The starting design is a minibinder of 63 residues, folded into three helices, and its target is a response regulator from unclassified Okeania. Response regulators are bacterial signalling proteins, typically switched by phosphorylation. Nobody has tested these designs at the bench: every structure and every effect described here is the output of a prediction model.

Target sequence: MKSETILIVDNSITVRQLLSMTFIKAGYQVEVAKDGLEVWKKLPNNLHVDLISLNIEMPRMNGQELAWKIRKDSKLQNLPIVFMTSRGTSRMGLAIEQLVKNCAYMTKPYVEEKVLETVKNLLKK
Starting design: SEEEQKEELEKLMEEFEEADDDDKEEVLDKIEDLLVEMVDQNPKKAWLPEYFNRFWRMYLEIQ

Structure prediction before any mutation:
């Protein structure tokens, strides 16, 4: 059985490394991107990406903006997204989930087990 | 009404730009509250995504 591939989008090398270790330890394959431009270089091969872990607070193109572009792309529109953010209100999370379908919203600092549970639940859909 | 909420949102965003650094976070909290309320009322409004983009840019500015 082929394992799922997670694309991690975050401008922090430390966060990309930490999440990569978390997902690899759990048996996922991992791709990384530091910004939206790198995402568009990698996503032409969307057969290799099953879920995106997406930081919101990024300069020039924030993660919510990137998510809307993903939802407009005919090949990617159903791709599950986990938003990662330091702006932690549950009301904002619910609002984002209403605006961007097939997603989850997580606040930093996150717990490894909660991240993996969230990813697993989105991949079942 | 929706038109009144958009006008209030634009007013708050102008207030953010003019606020002292010490006050910007409070104004941003008000913007967030209004945005969340507008999503609760009608999440499918085509203009909502751009207001959220402006919100996140403002949030990054004060980090």

The binder meets the target with its second and third helices, while the first makes no listed contact. Helix 2 supplies most of the charge. Its Asp29 and Glu32 both form salt bridges with the target's Arg87, Glu32 also hydrogen-bonds to Thr89 and touches Met92, and Asp33 pairs with Arg91. Further along the same helix, Val39 lies against the target's Ala95, Gln98 and Leu99.

Helix 3 supplies most of the bulk. The binder's Trp56 is the centrepiece: it touches Ile56, Glu57, Asn62, Gln64, Arg87 and Met92 of the target and hydrogen-bonds to Gln64. Around it, Pro49 and Phe52 reach the target's Trp68, Asn53 rests on Glu65, Tyr59 hydrogen-bonds to Ser86, and Leu60 sits by Glu57 and Pro59. This is the first running best, and each round changes one or two binder residues in whichever design holds that place.

Round one makes two changes in helix 3, Pro49 to Phe and Leu60 to Tyr. The result is a much poorer predicted binder, so the running best stays. Before the changes, Pro49 touches the target's Trp68 and Leu60 touches Glu57 and Pro59. Afterwards the model finds no arrangement it trusts, so there are no new contacts to compare. Both new side chains are larger and aromatic, and one or both may be too bulky for the space, but the pair cannot be separated.

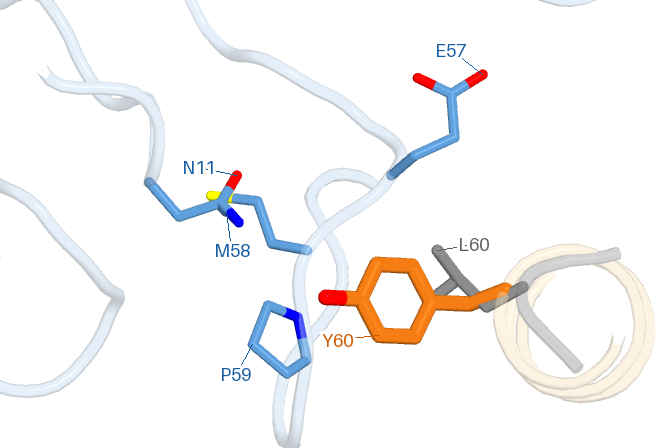
Leu60 to Tyr on the binder, with the target's Asn11, Glu57, Met58 and Pro59; the old side chain is gray, the new one orange and the target's residues blue. The close-ups each come from a single predicted structure, whose polar contacts are dashed; the discussion ignores those that don't recur across predictions.

Round two turns to helix 2, with Glu25 to Gln and Asp29 to Glu. Computed binding goes down, and the running best is kept. Glu25 has no steady partner to lose, but Asp29 has its salt bridge with the target's Arg87. In the new model both Gln25 and Glu29 only graze that arginine, and the binder's Phe52 also loses Trp68. Glu29 carries the same negative charge as aspartate, so charge alone does not seem to be enough here; the longer side chain may simply not settle into the same pairing.

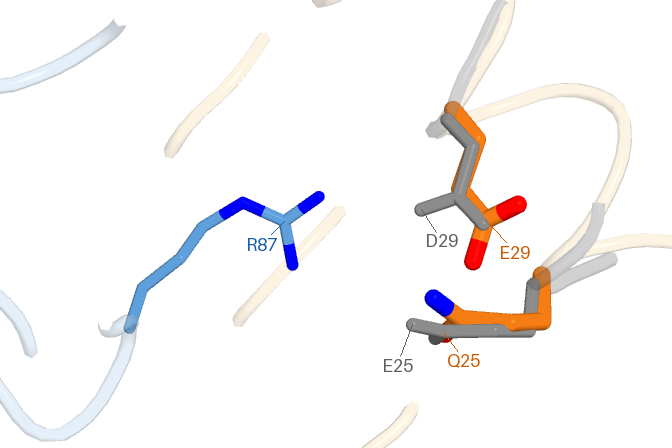
Asp29 to Glu and Glu25 to Gln on the binder, beside the target's Arg87.

Round three changes Asn53 to Arg and Leu60 to His, both in helix 3. There is a large predicted loss, and neither change is carried forward. Asn53 starts out against the target's Glu65, which might seem to invite a positive charge. Yet the model gives no dependable placement for this pair, so whether Arg53 could ever meet Glu65 is left open. Both new side chains are polar and larger than asparagine or more polar than leucine, which may suit these positions badly.

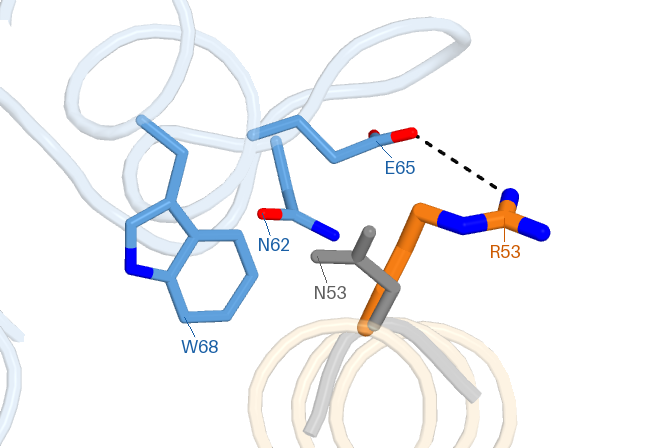
Asn53 to Arg on the binder, with the target's Asn62, Glu65 and Trp68.

Round four pairs Asp40 to Phe, near the end of helix 2, with Asn53 to Ile in helix 3. This is a better predicted binder, and it becomes the running best. Asp40 had little more than a glancing touch on the target's Gln98; Phe40 lies against Leu94, Ala95 and Gln98. Ile53 keeps Glu65, adds Gln64 and Trp68, and its backbone hydrogen-bonds to Asn62. Nearby, Pro43 gains Gln98 and Pro49 gains Leu99, while Val39 gives up both of those residues and Phe52 trades Trp68 for Ile96. Two polar side chains have given way to hydrophobic ones, which probably suits the greasy parts of this surface, though the round cannot say which change matters more.

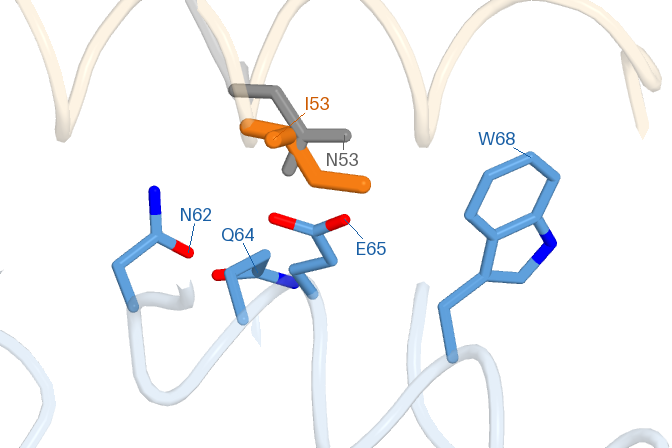
Asn53 to Ile on the binder, with the target's Asn62, Gln64, Glu65 and Trp68.

Round five combines Asp29 to Gln in helix 2 with Tyr59 to Pro in helix 3. The new design scores far below the running best, which therefore stays. Gln29 has no charge with which to hold the target's Arg87, although the binder's Glu25 now forms a salt bridge there instead. Tyr59 had touched Glu57 and Arg87 and hydrogen-bonded to Ser86; Pro59 keeps only Arg87. Proline fits poorly inside a helix, so it is a likely source of trouble, but the two changes were made together and the blame stays shared.

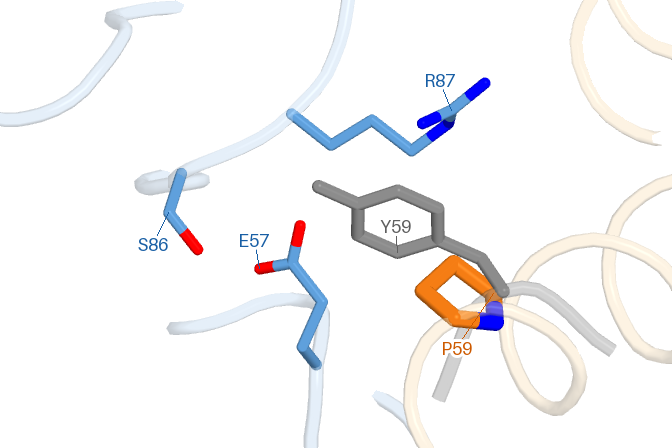
Tyr59 to Pro on the binder, with the target's Glu57, Ser86 and Arg87.

Round six changes Pro49 to Lys and Ile53 to Tyr, close together in helix 3. Predicted binding falls a long way, and the running best is unchanged. Lys49 still touches the target's Trp68 but loses Leu99. Tyr53 keeps its backbone hydrogen bond to Asn62, along with Glu65 and Trp68, but loses Gln64. Val36 and Val39 pick up Met92 and Leu99, and Phe52 loses Ile96. The contact changes are modest for so large a drop; a charged lysine beside Trp68 and Leu99 may be part of the cost.

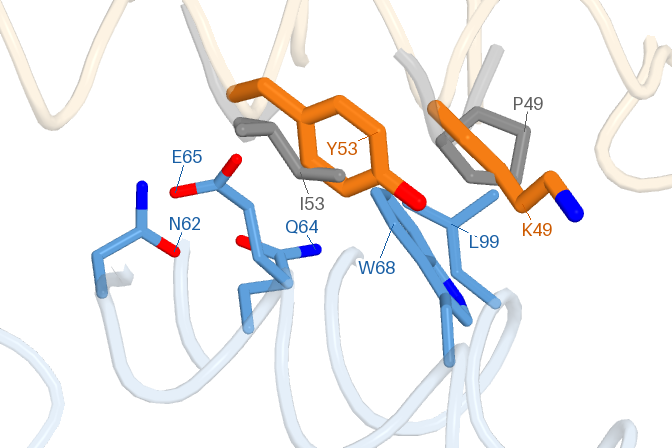
Ile53 to Tyr and Pro49 to Lys on the binder, with the target's Asn62, Gln64, Glu65, Trp68 and Leu99.

Round seven makes a single change, Pro49 to His. Computed binding goes up, and the new design becomes the running best. Because nothing else is altered, the gain belongs to this change. His49 holds on to the target's Trp68 and Leu99 and adds Val100, while the binder's Ala46 now reaches Trp68 as well. Histidine has a flat aromatic ring, which plausibly sits well against tryptophan.

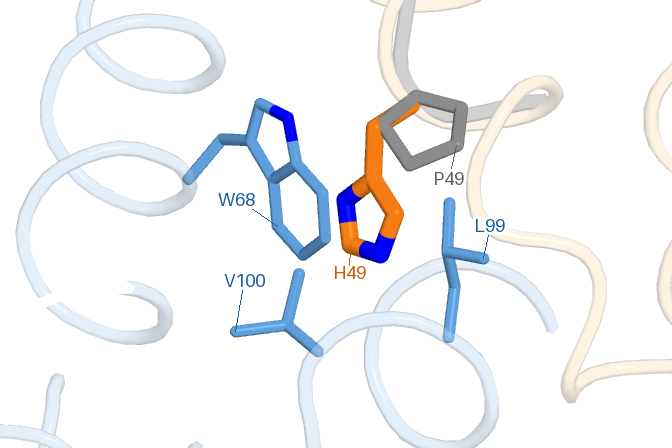
Pro49 to His on the binder, with the target's Trp68, Leu99 and Val100.

Round eight takes Glu32 to Ile in helix 2 and Trp56 to Leu in helix 3. It gives a far poorer predicted binder, and both changes are dropped. Two of the busiest residues are altered at once: Glu32, with its salt bridge to the target's Arg87 and hydrogen bond to Thr89, and Trp56, with its broad contact and hydrogen bond to Gln64. The model no longer commits to a binding arrangement. Neither isoleucine nor leucine can form those polar links through its side chain, which fits the loss without dividing it between them.

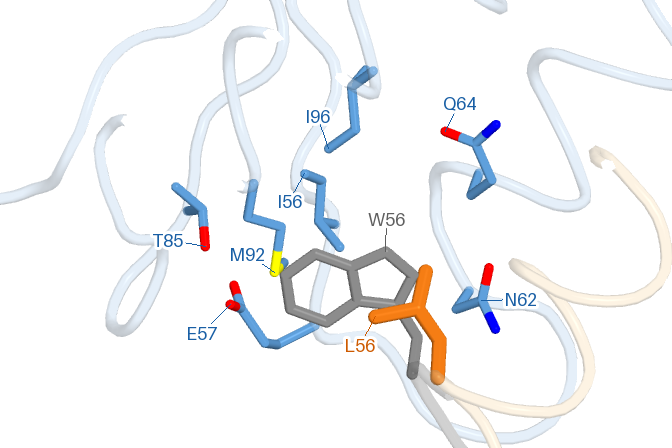
Trp56 to Leu on the binder, with the target's Ile56, Glu57, Asn62, Gln64, Thr85, Met92 and Ile96.

Round nine tests the tryptophan alone, changing Trp56 to Ala. There is a clear predicted loss, and the running best remains. Of all that Trp56 touched, Ala56 keeps only the target's Asn62, and the hydrogen bond to Gln64 disappears. Some neighbours loosen too: Pro43 leaves Gln98, Phe52 leaves Gln64 and Ile53 leaves Trp68. New contacts from Val36 to Met92 and from Gln63 to Ser86 do not make up the difference. Alanine is probably just too small to fill the space.

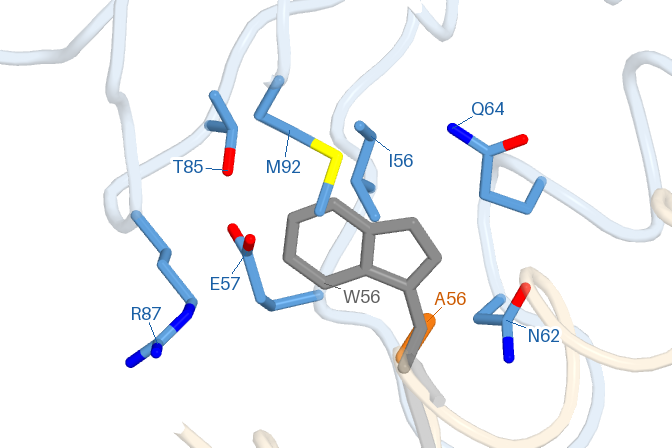
Trp56 to Ala on the binder, with the target's Ile56, Glu57, Asn62, Gln64, Thr85, Arg87 and Met92.

Round ten is another single change, Ala46 to Glu, at the start of helix 3. The prediction hardly moves, so the running best is retained. Ala46 had rested on the target's Trp68, and Glu46 only grazes it. Losing that contact at no visible cost suggests that it contributes little.

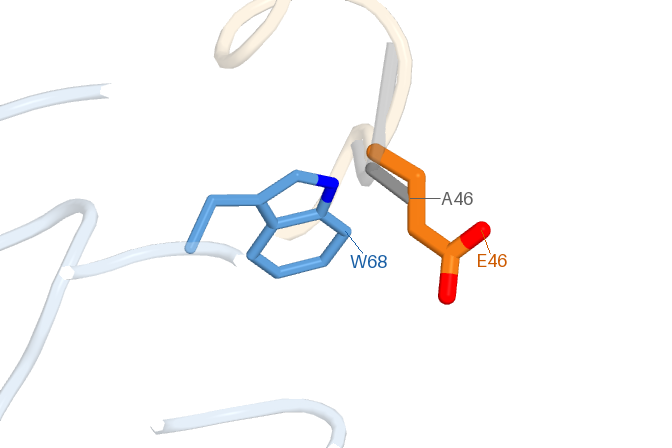
Ala46 to Glu on the binder, beside the target's Trp68.

Round eleven changes Phe52 to Met and Leu60 to Ile, both in helix 3. The pair is a better predicted binder and takes over as the running best. Oddly, the direct contacts are the same as before: Met52 touches the target's Gln64, Met92, Ile96 and Leu99, just as Phe52 did, and Ile60 stays on Glu57. The only listed gain is Val36 reaching Met92. Both swaps keep the side chains hydrophobic, but the contacts do not explain the improvement or show which change brings it.

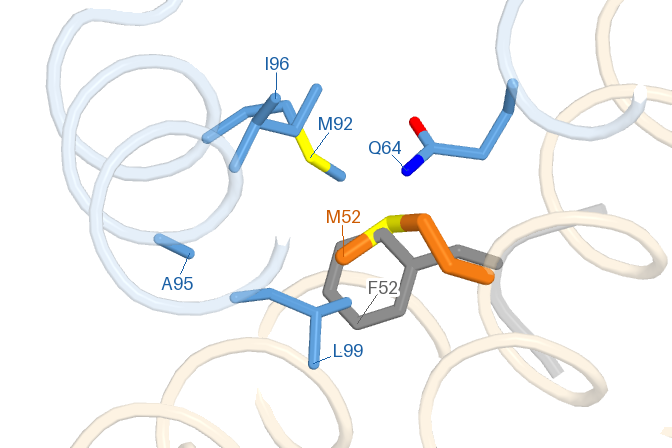
Phe52 to Met on the binder, with the target's Gln64, Met92, Ala95, Ile96 and Leu99.

Round twelve changes Phe40 to Met in helix 2. The two designs are level in computed binding, and the running best keeps Phe40. Met40 touches the same target residues, Leu94, Ala95 and Gln98. An aromatic ring does not seem to be essential here, since another large hydrophobic side chain does as well.

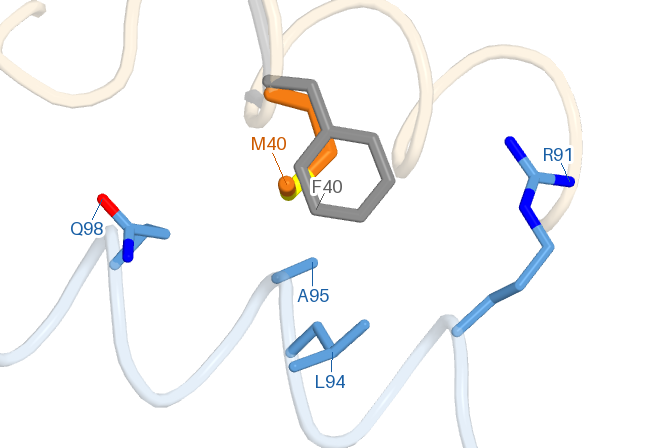
Phe40 to Met on the binder, with the target's Arg91, Leu94, Ala95 and Gln98.

Round thirteen joins Asp33 to Ser in helix 2 with Ala46 to Val in helix 3. Again there is no real predicted difference, and the running best stands. Val46 still rests on the target's Trp68. Ser33, however, has no steady partner where Asp33 had a salt bridge with Arg91. That bridge may be worth little in the model, unless the valine quietly offsets its loss.

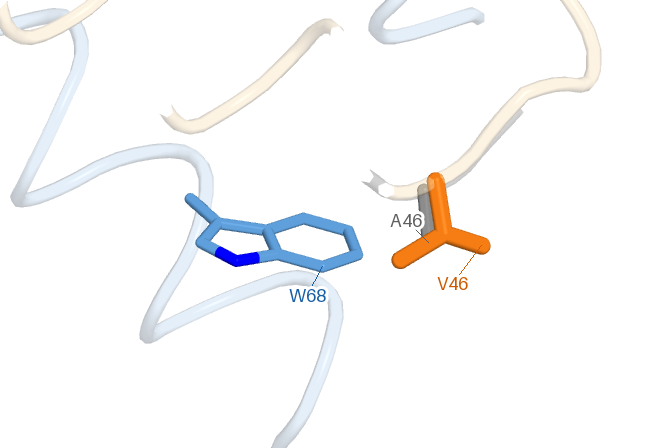
Ala46 to Val on the binder, beside the target's Trp68.

Round fourteen changes Val39 to Met in helix 2 and Trp56 to Glu in helix 3. The outcome is a severe predicted loss, and the running best stays in place. Val39 had touched the target's Ala95 and Leu99, and Trp56 had covered a wide patch that now includes Ile96. With both altered, no credible binding arrangement emerges. Glutamate puts a negative charge where a large aromatic ring had been, a likely problem, though the part played by Met39 is unknown.

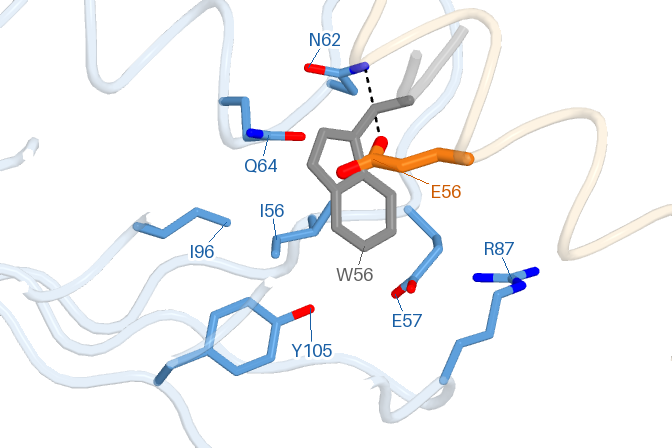
Trp56 to Glu on the binder, with the target's Ile56, Glu57, Asn62, Gln64, Arg87, Ile96 and Tyr105.

Round fifteen changes Val39 to Ile and Ile53 to Leu. This design scores far below the running best, and neither change is kept. Ile39 touches Ala95 and Leu99 exactly as valine did. Leu53 keeps the target's Glu65 but loses Gln64, Trp68 and the backbone hydrogen bond to Asn62, and Trp56 loses Asn62 and its hydrogen bond to Gln64. The visible damage is therefore around position 53, which is striking because leucine and isoleucine are so alike in size and polarity. Shape may matter there, but Ile39 has not been cleared.

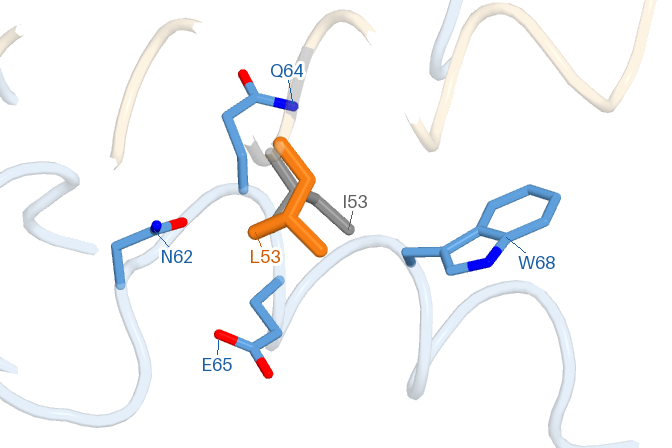
Ile53 to Leu on the binder, with the target's Asn62, Gln64, Glu65 and Trp68.

Round sixteen changes His49 to Phe and Ile53 to Asn, both in helix 3. Computed binding drops sharply, leaving the running best as it was. Phe49 keeps all three of histidine's contacts, with Trp68, Leu99 and Val100. Asn53 retains only Glu65, while Ala46 loses Trp68, Met52 loses Ile96 and Trp56 loses Asn62. The polar asparagine is probably a poor stand-in for isoleucine, but the contacts cannot rule out a cost from Phe49.

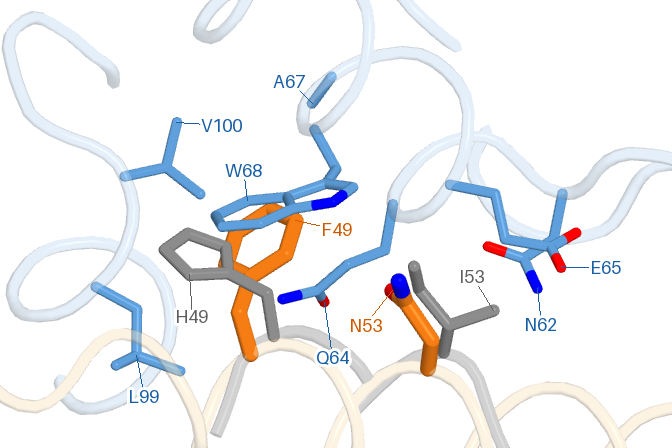
His49 to Phe and Ile53 to Asn on the binder, with the target's Asn62, Gln64, Glu65, Ala67, Trp68, Leu99 and Val100.

Round seventeen changes Glu32 to Ala and Val39 to Leu, both in helix 2. It is a much poorer predicted binder, and the running best is untouched. Alanine cannot supply the charge that Glu32 offers the target's Arg87, nor its hydrogen bond to Thr89. The model reaches no firm arrangement, so the effect of Leu39 cannot be read separately.

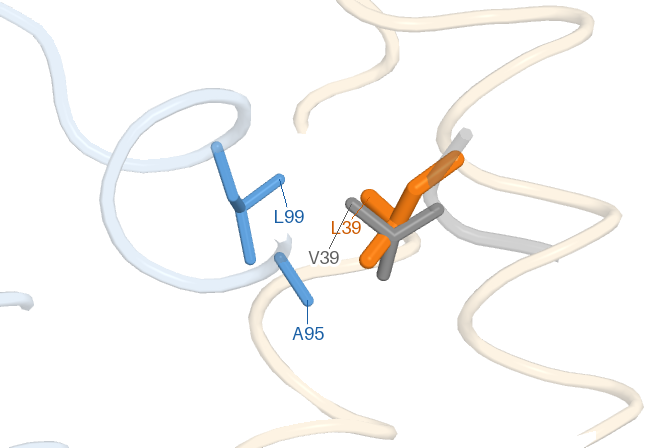
Val39 to Leu on the binder, with the target's Ala95 and Leu99.

The best design overall is thus the one from round eleven. It differs from the start by Asp40 to Phe, Pro49 to His, Phe52 to Met, Asn53 to Ile and Leu60 to Ile, and it scores far above it in predicted binding.

Final design: SEEEQKEELEKLMEEFEEADDDDKEEVLDKIEDLLVEMVFQNPKKAWLHEYMIRFWRMYIEIQ

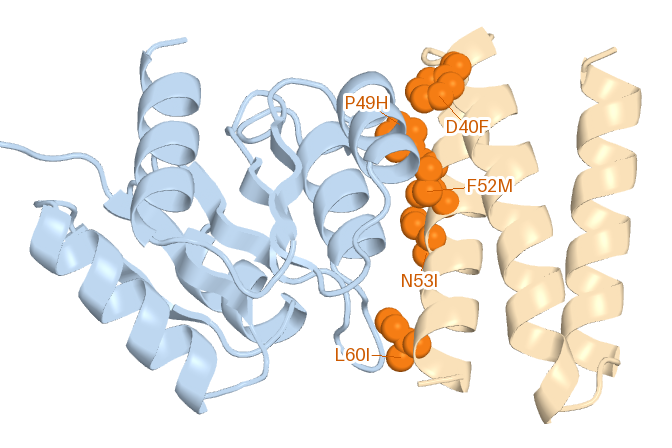
The whole final complex, with the target pale blue, the binder pale orange and the side chains that differ from the start shown as orange spheres.

What does this target want from a binder? The predictions favor a broad hydrophobic face on helix 3, flanked by negative charge on helix 2. Trp56 has the clearest support: cutting it to alanine alone lowers computed binding, and leucine and glutamate both appear in pairs that fail badly. A large aromatic side chain belongs there, against the target's Asn62, Gln64, Arg87 and Met92.

At position 49, histidine beats proline in a direct test beside Trp68, Leu99 and Val100; lysine and phenylalanine do poorly, but only alongside other changes. At position 53, isoleucine is the favored choice, and arginine, tyrosine, leucine and asparagine all feature in losing pairs. Position 40 favors a large hydrophobic side chain, with phenylalanine and methionine equivalent. Met52 and Ile60 are supported only as a pair.

On helix 2, the predictions favor keeping Asp29 and Glu32 facing Arg87. Every replacement tried at either position accompanies a loss, though never in isolation. Val39 is also best left alone for now, since its three substitutes were all tested beside other risky changes. Position 46 is forgiving, and the salt bridge from Asp33 to Arg91 looks dispensable. The things to avoid are shrinking or charging position 56, placing proline within helix 3 at position 59, and assuming that a similar side chain, or an unchanged set of contacts, guarantees a similar prediction.